# Editing a minibinder against glycine cleavage system H protein

Target, a eukaryotic glycine cleavage system H protein: MLSRVFRSAVRSPALARRSFATKFTPEHEYLIINGNEATVGITDFAQTALGDIVYVDLPSVGQKFAKGESFGSVESVKAASDVYAPASGEVIEVNEVLAASPELVNESPLENGWFMKIKLTNPAETSELLDEAAYQKHCDEADH

Starting minibinder: MSRRERVNKILVAIMRLILREMVEEFKKVPPGSEEAKRMKREERRVARALRKIREAVLELVDQ

In silico complex, binder last:
């Protein structure tokens, strides 16, 4: 039980401003929804599993992706991993700092290490994604 | 910090420097062009080679 009980002491719900529309894929992409726009990246679980990120390949503003389509890739010390759109959308912004500072994906995956922002083209798709509780359960089961 | 961890940090820094240089060149070409596609394939090939080098160096460190 000692696990690190510090886990619960350092995990703060306030770290992610209460955007009640944060959704996840089983492949560890996240979608933070704000109206008809959303921010896409990979979770803390994913960046930990990948190890040190050395390069991130991201799309261009204006590209469109269907849910489940690869929008880019991540190169780590362990492997290349494709990343997939959690929901259909059009890219409206890309995190340009990751070209020079890919380590931000490791250091701050949910805040400074985001990949892209999209305008959702089929918002109903987001109901198919995991909410935070379901995603945490998914991670706990995978960790075993 | 272990010797293995110290060596790994150096290797990661080297990989980032090399791939950053390639990304800077990549940004000079139009997205989606054939030149961009060739450069992306080269980046992937270089990244794979760097991973093999990293693993080999760390195996020597582990001995």
């Amino acid at each position: 039980m000692l696990s690190r009980v510090f886990r619960s002491a350092v995990r703060s719900p306030a770290l992610a401003r209460r955007s009640f529309a944060t959704k996840f894929t089983p492949e560890h992409e996240y979608l933070i929804i704000n109206g008809n726009e959303a921010t896409v990246g990979i979770t803390d679980f994913a960046q930990t599993a990948l190890g040190d990120i050395v390069y991130v390949d991201l799309p261009s503003v204006g590209q469109k992706f269907a849910k489940g389509e690869s929008f880019g890739s991540v190169e780590s010390v362990k492997a290349a991993s494709d990343v997939y759109a959690p929901a259909s959308g059009e890219v409206i912004e890309v995190n340009e700092v990751l070209a020079a500072s890919p380590e931000l994906v490791n250091e701050s995956p949910l805040e400074n290490g985001w990949f892209m922002k999209i305008k959702l083209t089929n918002p109903a798709e987001t109901s198919e994604l995991l909410d935070e509780a379901a995603y945490q359960k998914h991670c706990d089961e995978a960790d075993h | 910090m272990s010797r293995r961890e110290r060596v790994n940090k150096i290797l990661v820094a080297i990989m980032r420097l090399i791939l950053r240089e390639m990304v800077e060149e990549f940004k000079k070409v139009p997205p989606g062009s054939e030149e961009a596609k060739r450069m992306k394939r080269e980046e992937r090939r270089v990244a794979r080679a760097l991973r093999k080098i990293r693993e080999a160096v760390l195996e020597l460190v582990d001995q």

Every structure here was predicted, and every judgment of binding was computed from those structures rather than measured.

## Step 1. Positions 12, 31 and 51

Changing binder valine 12 to histidine, proline 31 to arginine and arginine 51 to phenylalanine brought a large loss in predicted complex formation. Arg51, on the binder's second helix, had formed a salt bridge with target Glu75, hydrogen-bonded to the backbone of target Ser76 and Ala79, and lain along the target loop from Val77 to Ala79. Val12, on the first helix, had rested against target Asp52, while Pro31, in a loop, had grazed target Ser60.

The variant could not be placed reliably on the target. Phenylalanine supplies neither the charge nor the hydrogen bonds of arginine, a plausible cause, although the three edits were not separated.

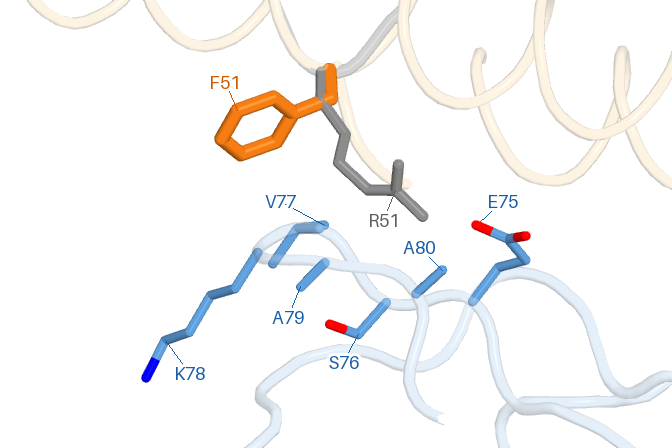
Arginine 51 to phenylalanine, laid onto the parent's pose, with the old side chain gray, the new one orange and target Glu75 through Ala80 blue. Here and below, any dashes link polar atoms that lie close in one sampled model; the text follows the consensus of the predictions, so the two can differ.

## Step 2. Position 54

Introducing the edit arginine 54 to lysine gave a decline in predicted binding. Arg54, on the binder's second helix, had leaned against target Val77, and the variant had no dependable binding orientation. Since lysine kept the positive charge, the shape or reach of arginine's flat guanidinium group may have mattered in this setting.

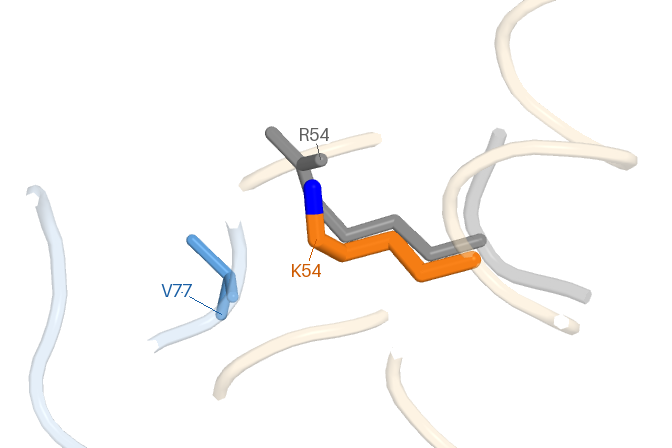
Arginine 54 to lysine beside target Val77.

## Step 3. Positions 16 and 51

Our calculations indicated that arginine 16 to serine, together with arginine 51 to tryptophan, strongly disfavored complex formation. From the binder's first helix, Arg16 had hydrogen-bonded to the backbone of target Ile53 and lain against target Val54, Pro102 and Glu103. Serine was probably too short to do the same, and tryptophan could not retain the salt bridge to target Glu75. The variant's placement was uncertain, and either edit could have been responsible.

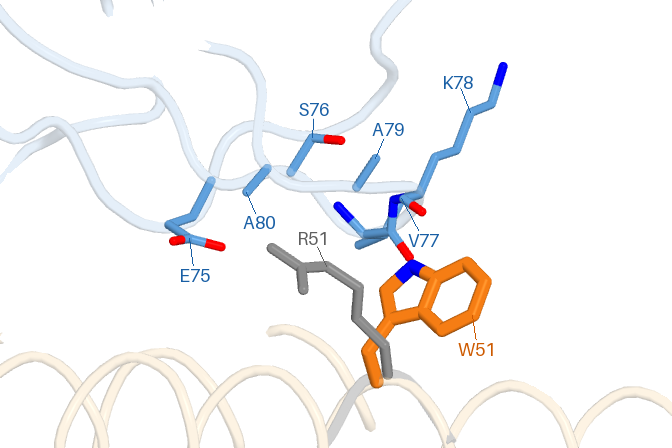
Arginine 51 to tryptophan, laid onto the parent's pose beside target Glu75 through Ala80.

## Step 4. Positions 27, 51 and 54

The computed consequence of lysine 27 to threonine, arginine 51 to methionine and arginine 54 to isoleucine was a loss in complex formation. Lys27, on the binder's first helix, had only skimmed target Glu96 and Ala99, whereas both arginines had engaged the target loop around Val77. No trustworthy arrangement emerged. Methionine and isoleucine offered nonpolar surface but no side-chain hydrogen bonds or charge, so losing the polar contacts of binder Arg51 was one possible cause.

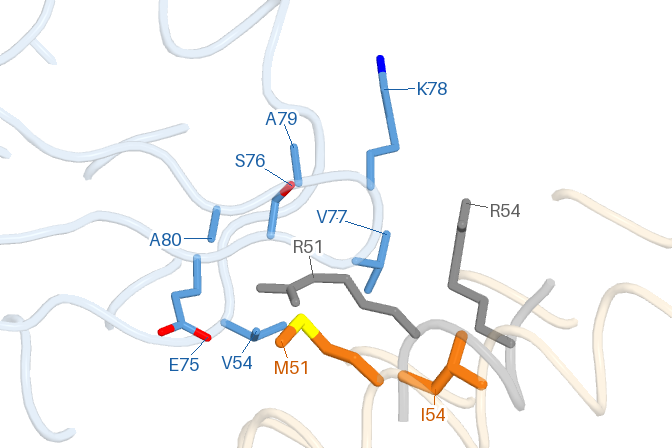
Arginine 51 to methionine and arginine 54 to isoleucine near target Val54 and Glu75 through Ala80.

## Step 5. Positions 8, 16 and 20

With asparagine 8 to aspartate, arginine 16 to methionine and arginine 20 to histidine came a decline in modelled binding. All three lay on the binder's first helix, where Asn8 had brushed target Asp52 and Arg20 had rested on target Ala100. Methionine could not donate the hydrogen bond to target Ile53, histidine had less reach than arginine, and aspartate risked repelling target Asp52. Without a reliable complex, these explanations could not be told apart.

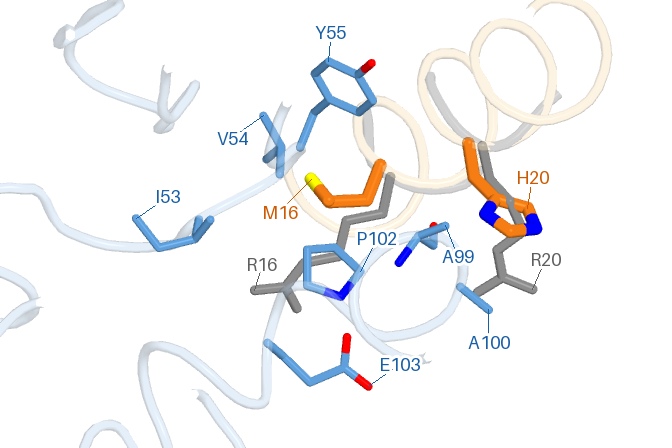
Arginine 16 to methionine and arginine 20 to histidine, laid onto the parent's pose near target Ile53, Val54, Ala100, Pro102 and Glu103.

## Step 6. Position 51

Our calculations indicated that arginine 51 to tryptophan, on its own, strongly disfavored complex formation. The binder again lacked a credible placement, so this edit was damaging even without its companion from step 3. Target Glu75 and the backbone of target Ser76 and Ala79 apparently suited a flexible, positively charged hydrogen-bond donor, for which a large aromatic ring was a poor substitute.

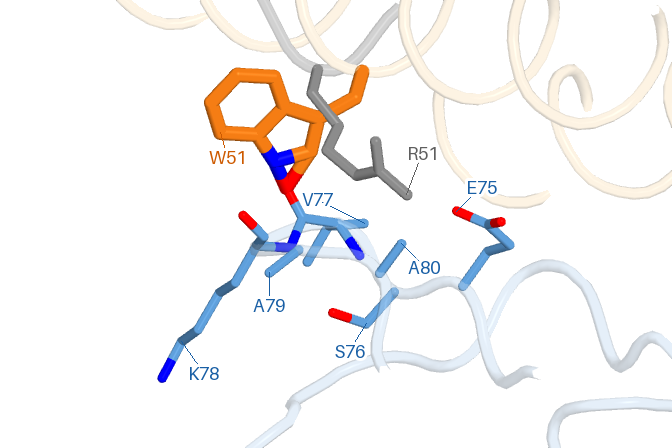
Arginine 51 to tryptophan beside target Glu75 through Ala80.

## Step 7. Position 43

Changing glutamate 43 to isoleucine brought a large gain in predicted complex formation. Both side chains, projecting from the binder's second helix, lay against Tyr55 on a target strand. A branched hydrocarbon probably suited that aromatic ring better than a carboxylate, which is costly to withdraw from water and was on a helix facing the acidic target residues Asp57 and Glu75.

Elsewhere, binder Arg16 gained a hydrogen bond to target Asn106, and binder Ala47 settled against target Glu75. This variant replaced the starting design as the parent sequence.

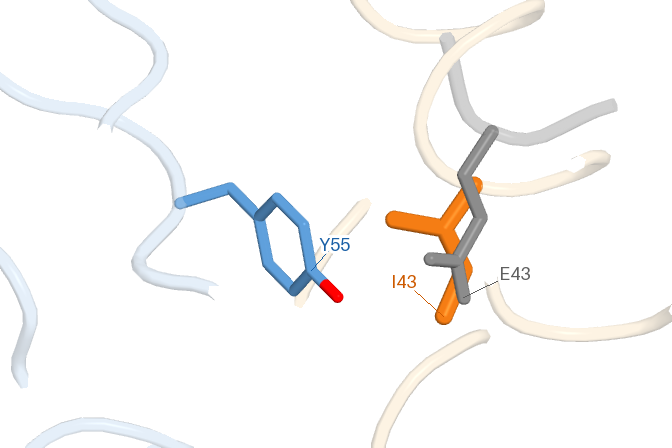
Glutamate 43 to isoleucine beside target Tyr55.

## Step 8. Position 51

Introducing the edit arginine 51 to lysine gave a steep decline in predicted binding. The parent's arginine had still joined target Glu75 to the nearby target backbone, but the variant found no convincing orientation. Positive charge alone therefore seemed insufficient. A guanidinium group spreads its hydrogen-bond donors across a plane, a geometry that lysine's compact ammonium group cannot copy.

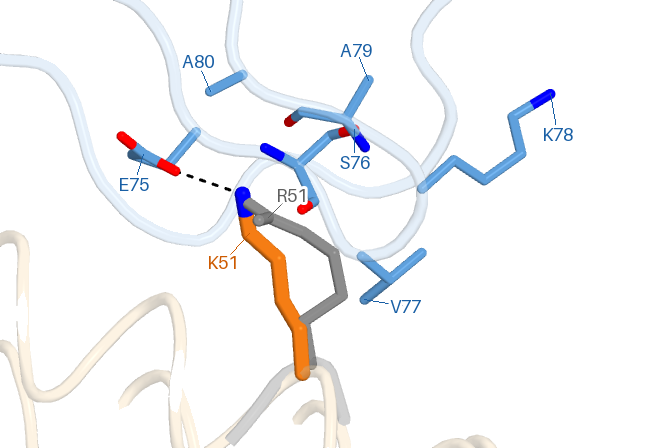
Arginine 51 to lysine beside target Glu75 through Ala80.

## Step 9. Position 60

Our calculations indicated that leucine 60 to alanine was roughly neutral toward complex formation. Near the end of the binder's second helix, neither residue made sustained contact with the target, which probably explained the tolerance. The edit was not carried forward.

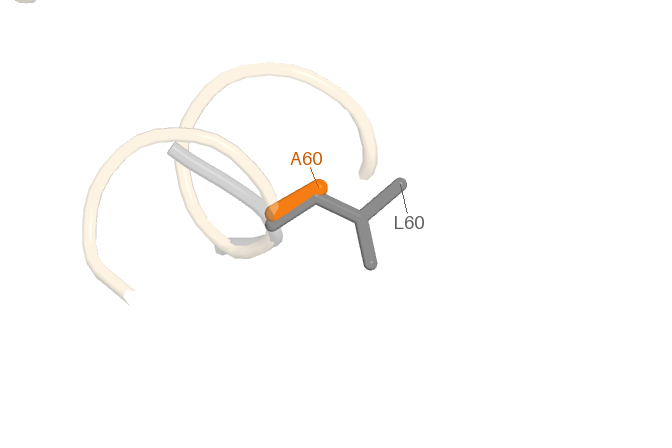
Leucine 60 to alanine, with no target residue near enough to be drawn.

## Step 10. Positions 8 and 19

The computed consequence of asparagine 8 to histidine and leucine 19 to tyrosine was a large loss in complex formation. On the binder's first helix, Leu19 had rested against target Val54, and Tyr19 reached target Tyr55 and Glu75 as well. Binder His8 turned a glancing contact with target Asp52 into a hydrogen bond and also met target Val77.

However, binder Arg16 lost its hydrogen bond to target Asn106, and binder Ala47 parted from target Glu75. The larger side chains may have disturbed the surrounding fit, so that additional local contacts came at the expense of the whole interface.

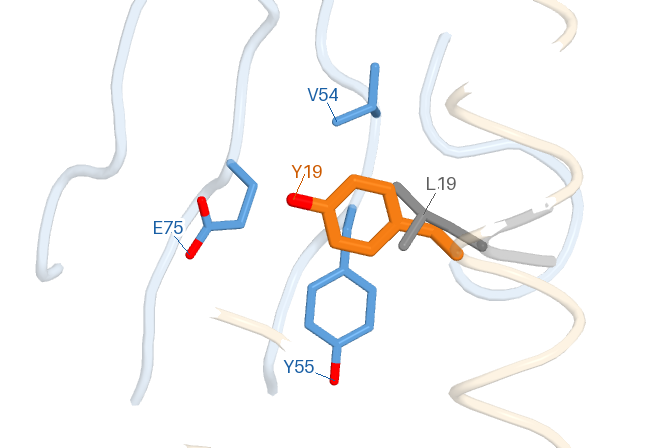
Leucine 19 to tyrosine near target Val54, Tyr55 and Glu75.

## Step 11. Position 8

With asparagine 8 to leucine came a sharp decline in modelled binding. Binder Asn8 had lightly touched target Asp52, whereas Leu8 had no lasting target contact, and the binder sat in a different pose. A small, neutral polar residue may have suited this edge of the interface, but so faint a contact did not explain the size of the loss.

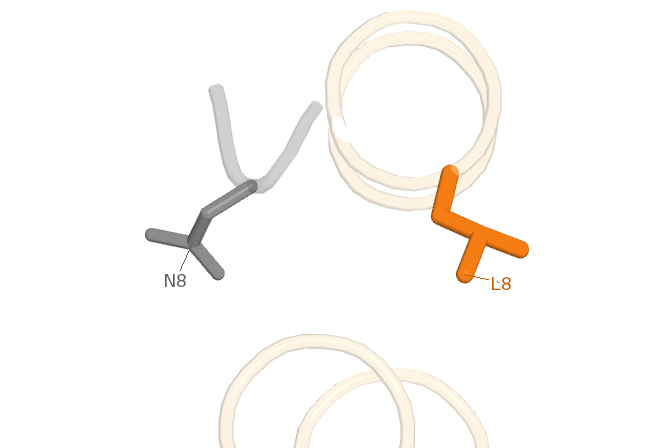
Asparagine 8 to leucine, with the old binder laid onto the new pose and no target residue near enough to be drawn.

## Step 12. Positions 26 and 54

Our calculations indicated that phenylalanine 26 to methionine, together with arginine 54 to alanine, favored complex formation. Position 26, on the binder's first helix, had no persistent target contact before or after, and Ala54 kept only a trace of the contact with target Val77.

Binder Val12 now met target Val77, and binder Arg48 lay against target Glu75 in a salt bridge. Meanwhile, binder Lys40 eased away from target Asp57, and binder Arg51 lost its hydrogen bonds to target Ser76 and Ala79. This mixed exchange did not clearly explain the gain, and neither edit could be credited alone. Both entered the parent sequence.

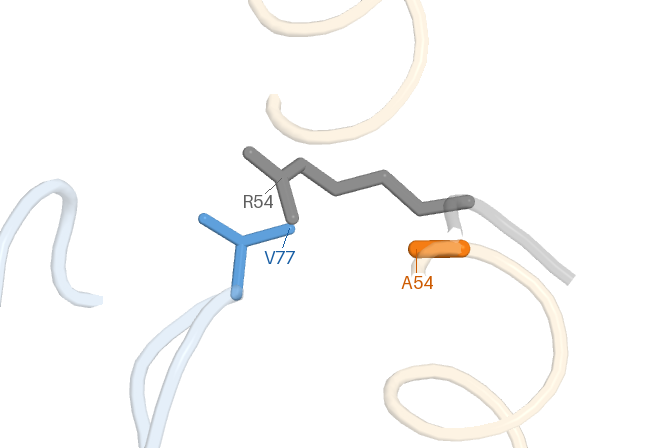
Arginine 54 to alanine beside target Val77.

## Step 13. Position 12

Changing valine 12 to tyrosine brought a large loss in predicted complex formation. Binder Val12 had fitted against Asp52 and Val77, on separate target loops, and the variant could not be positioned with confidence. The space probably accommodated a compact side chain better than a ring, a reading consistent with the histidine variant of step 1.

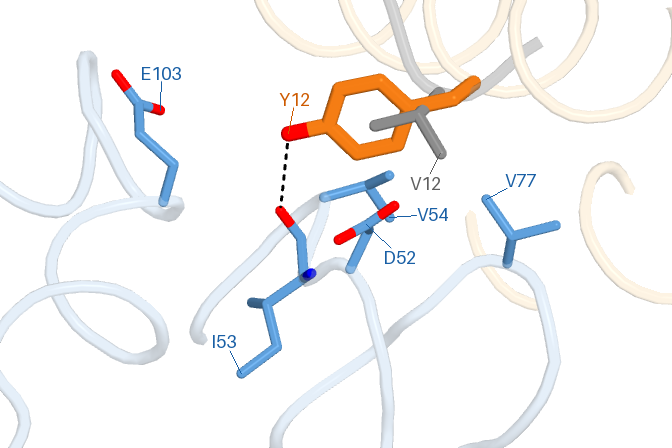
Valine 12 to tyrosine among target Asp52, Ile53, Val54, Val77 and Glu103.

## Step 14. Positions 16, 44 and 51

Introducing the edits arginine 16 to tyrosine, arginine 44 to lysine and arginine 51 to glutamine gave a steep decline in predicted binding. In the parent, Arg16 had hydrogen-bonded to the backbone of target Ile53, Arg44 on the second helix had formed a salt bridge with target Asp57, and Arg51 had lain along target Val77 to Ala79. No reliable complex emerged. Removing guanidinium groups from both helices probably weakened several attachments, although each edit's share was unknown.

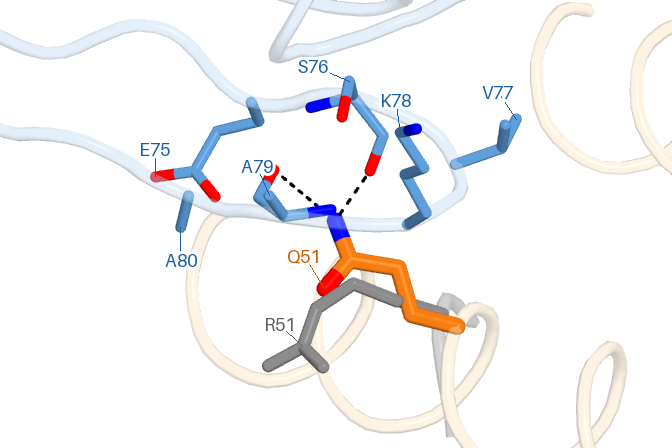
Arginine 51 to glutamine beside target Glu75 through Ala80.

## Step 15. Positions 32, 44 and 47

Our calculations indicated that glycine 32 to histidine, arginine 44 to histidine and alanine 47 to lysine together strongly disfavored complex formation. Position 32, in the binder's loop, grazed target Ser60 as before. Binder His44 only skimmed target Tyr55 and Asp57, forfeiting the salt bridge to the latter, while binder Lys47 reached target Tyr55 and paired with target Glu75.

Binder Lys9 also gained a salt bridge to target Asp52, but binder Val12 and Met15 lost their hold on target Val77, as did binder Leu19 on target Val54. The new ion pairs apparently did not repay these losses.

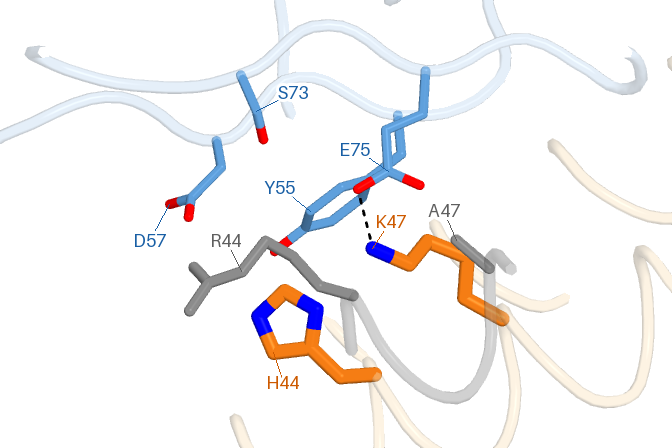
Arginine 44 to histidine and alanine 47 to lysine near target Tyr55, Asp57, Ser73 and Glu75.

## Step 16. Position 19

The computed consequence of leucine 19 to glycine was a large loss in complex formation. Binder Leu19 had covered target Val54, whereas Gly19 scarcely reached target Tyr55, and binder Arg48 lost its salt bridge with target Glu75. Glycine probably left a hydrophobic gap and may also have loosened the helix. Taken with step 10, this suggested a site suited to an aliphatic side chain of intermediate size.

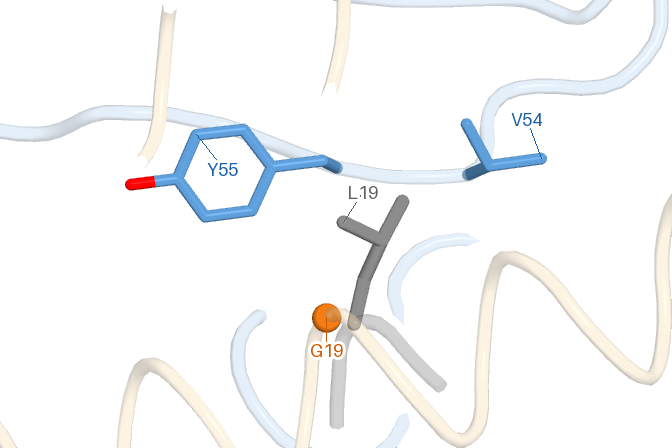
Leucine 19 to glycine beside target Val54 and Tyr55.

## Step 17. Positions 8 and 21

With asparagine 8 to aspartate and glutamate 21 to proline came a sharp decline in modelled binding. In this parent, Asn8 had hydrogen-bonded to target Asp52, and Asp8 put a like charge beside it instead. Position 21 made no regular target contact in either form, but proline lacks a backbone amide hydrogen and could have distorted the binder's first helix. Binder Lys9 gained a salt bridge to target Asp52, while binder Arg16 slipped off target Pro102. Repulsion, helix strain or both could have caused the loss.

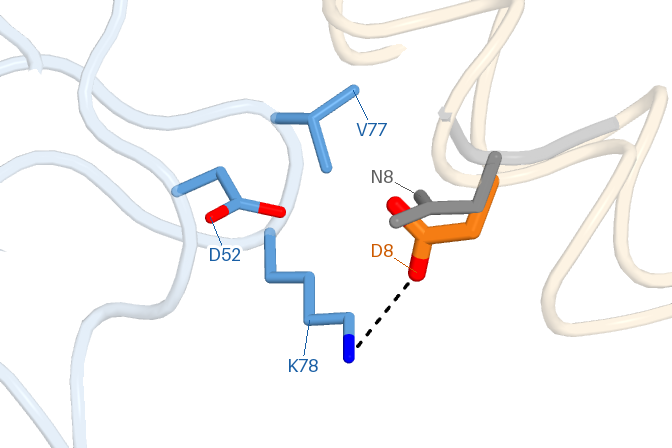
Asparagine 8 to aspartate near target Asp52, Val77 and Lys78.

## Step 18. Position 47

Our calculations indicated that alanine 47 to isoleucine was roughly neutral toward complex formation. On the binder's second helix, Ile47 kept the contact with target Glu75 and extended to target Tyr55. Binder Arg44 gained a hydrogen bond to target Ser73, and binder Arg51 bonded to the backbone of target Ser76 and Val77. In exchange, binder Lys40 lost its hydrogen bond to the backbone of target Leu58, and binder Arg48 released target Glu75. The changes seemed to cancel, and the parent sequence stood.

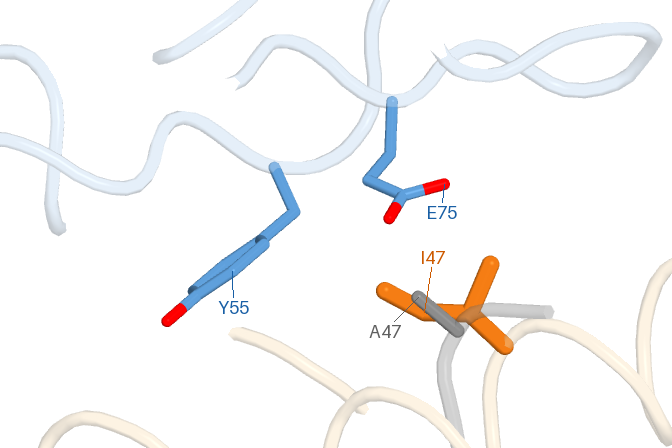
Alanine 47 to isoleucine beside target Tyr55 and Glu75.

## Step 19. Positions 27, 47 and 54

Changing lysine 27 to leucine, alanine 47 to isoleucine and alanine 54 to arginine brought a gain in predicted complex formation. Binder Leu27 brushed target Ala99 but no longer Glu96, binder Ile47 spanned target Tyr55 and Glu75, and the restored Arg54 lay against target Val77.

Binder Arg51 recovered its hydrogen bonds to the backbone of target Ser76 and Ala79, and binder Lys40 traded its bond to target Leu58 for close contact with target Asp57. Binder Arg16 and Arg48 drew back from target Pro102 and Glu75, respectively. Because Ile47 alone had been neutral, the gain appeared to require at least one of the other edits. All three were kept.

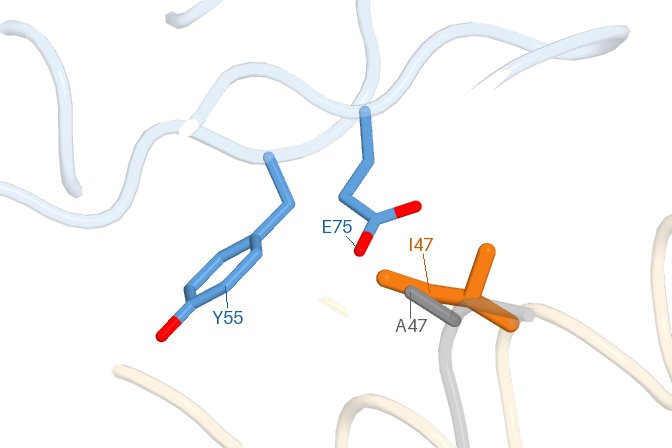
Alanine 47 to isoleucine, shown with target Tyr55 and Glu75.

## The resulting design and what the target favored

The best design, from step 19: MSRRERVNKILVAIMRLILREMVEEMLKVPPGSEEAKRMKREIRRVIRALRKIREAVLELVDQ

It differed from the start by Met26, Leu27, Ile43 and Ile47, and was predicted to bind far better, through a confidently modelled interface.

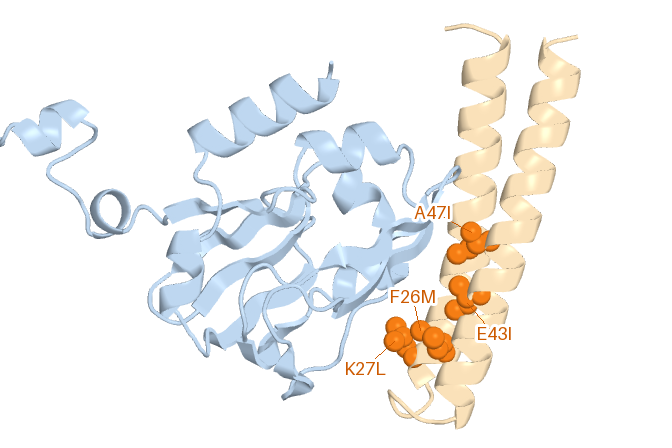
The whole final complex, with the target pale blue, the binder pale orange and the side chains that differ from the start as orange spheres.

The predictions favored a binder that covered target Val54, Tyr55 and Val77 with moderately sized nonpolar side chains: Val12, Met15, Leu19 and Val23 on the first helix, and Ile43 and Ile47 on the second. Isoleucine in place of glutamate at position 43 gave the only gain traceable to a single edit.

Around this patch, they favored long, basic binder side chains. Arg51 engaged target Glu75 and the adjoining backbone, and every variant that replaced it fared worse, even with lysine. Arg16 bonded to target Ile53 and Asn106, although its importance was tested only in combinations. Lys40 paired with target Asp57, Arg20 rested on target Ala100, and Arg54 met target Val77, though alanine at position 54 also appeared in an improved variant.

The predictions disfavored a bulky ring at binder position 12, glycine at 19 and leucine in place of asparagine at 8. Combined edits also cautioned, less conclusively, against tyrosine at 19, lysine at 47, an acid facing target Asp52 and proline within the first helix.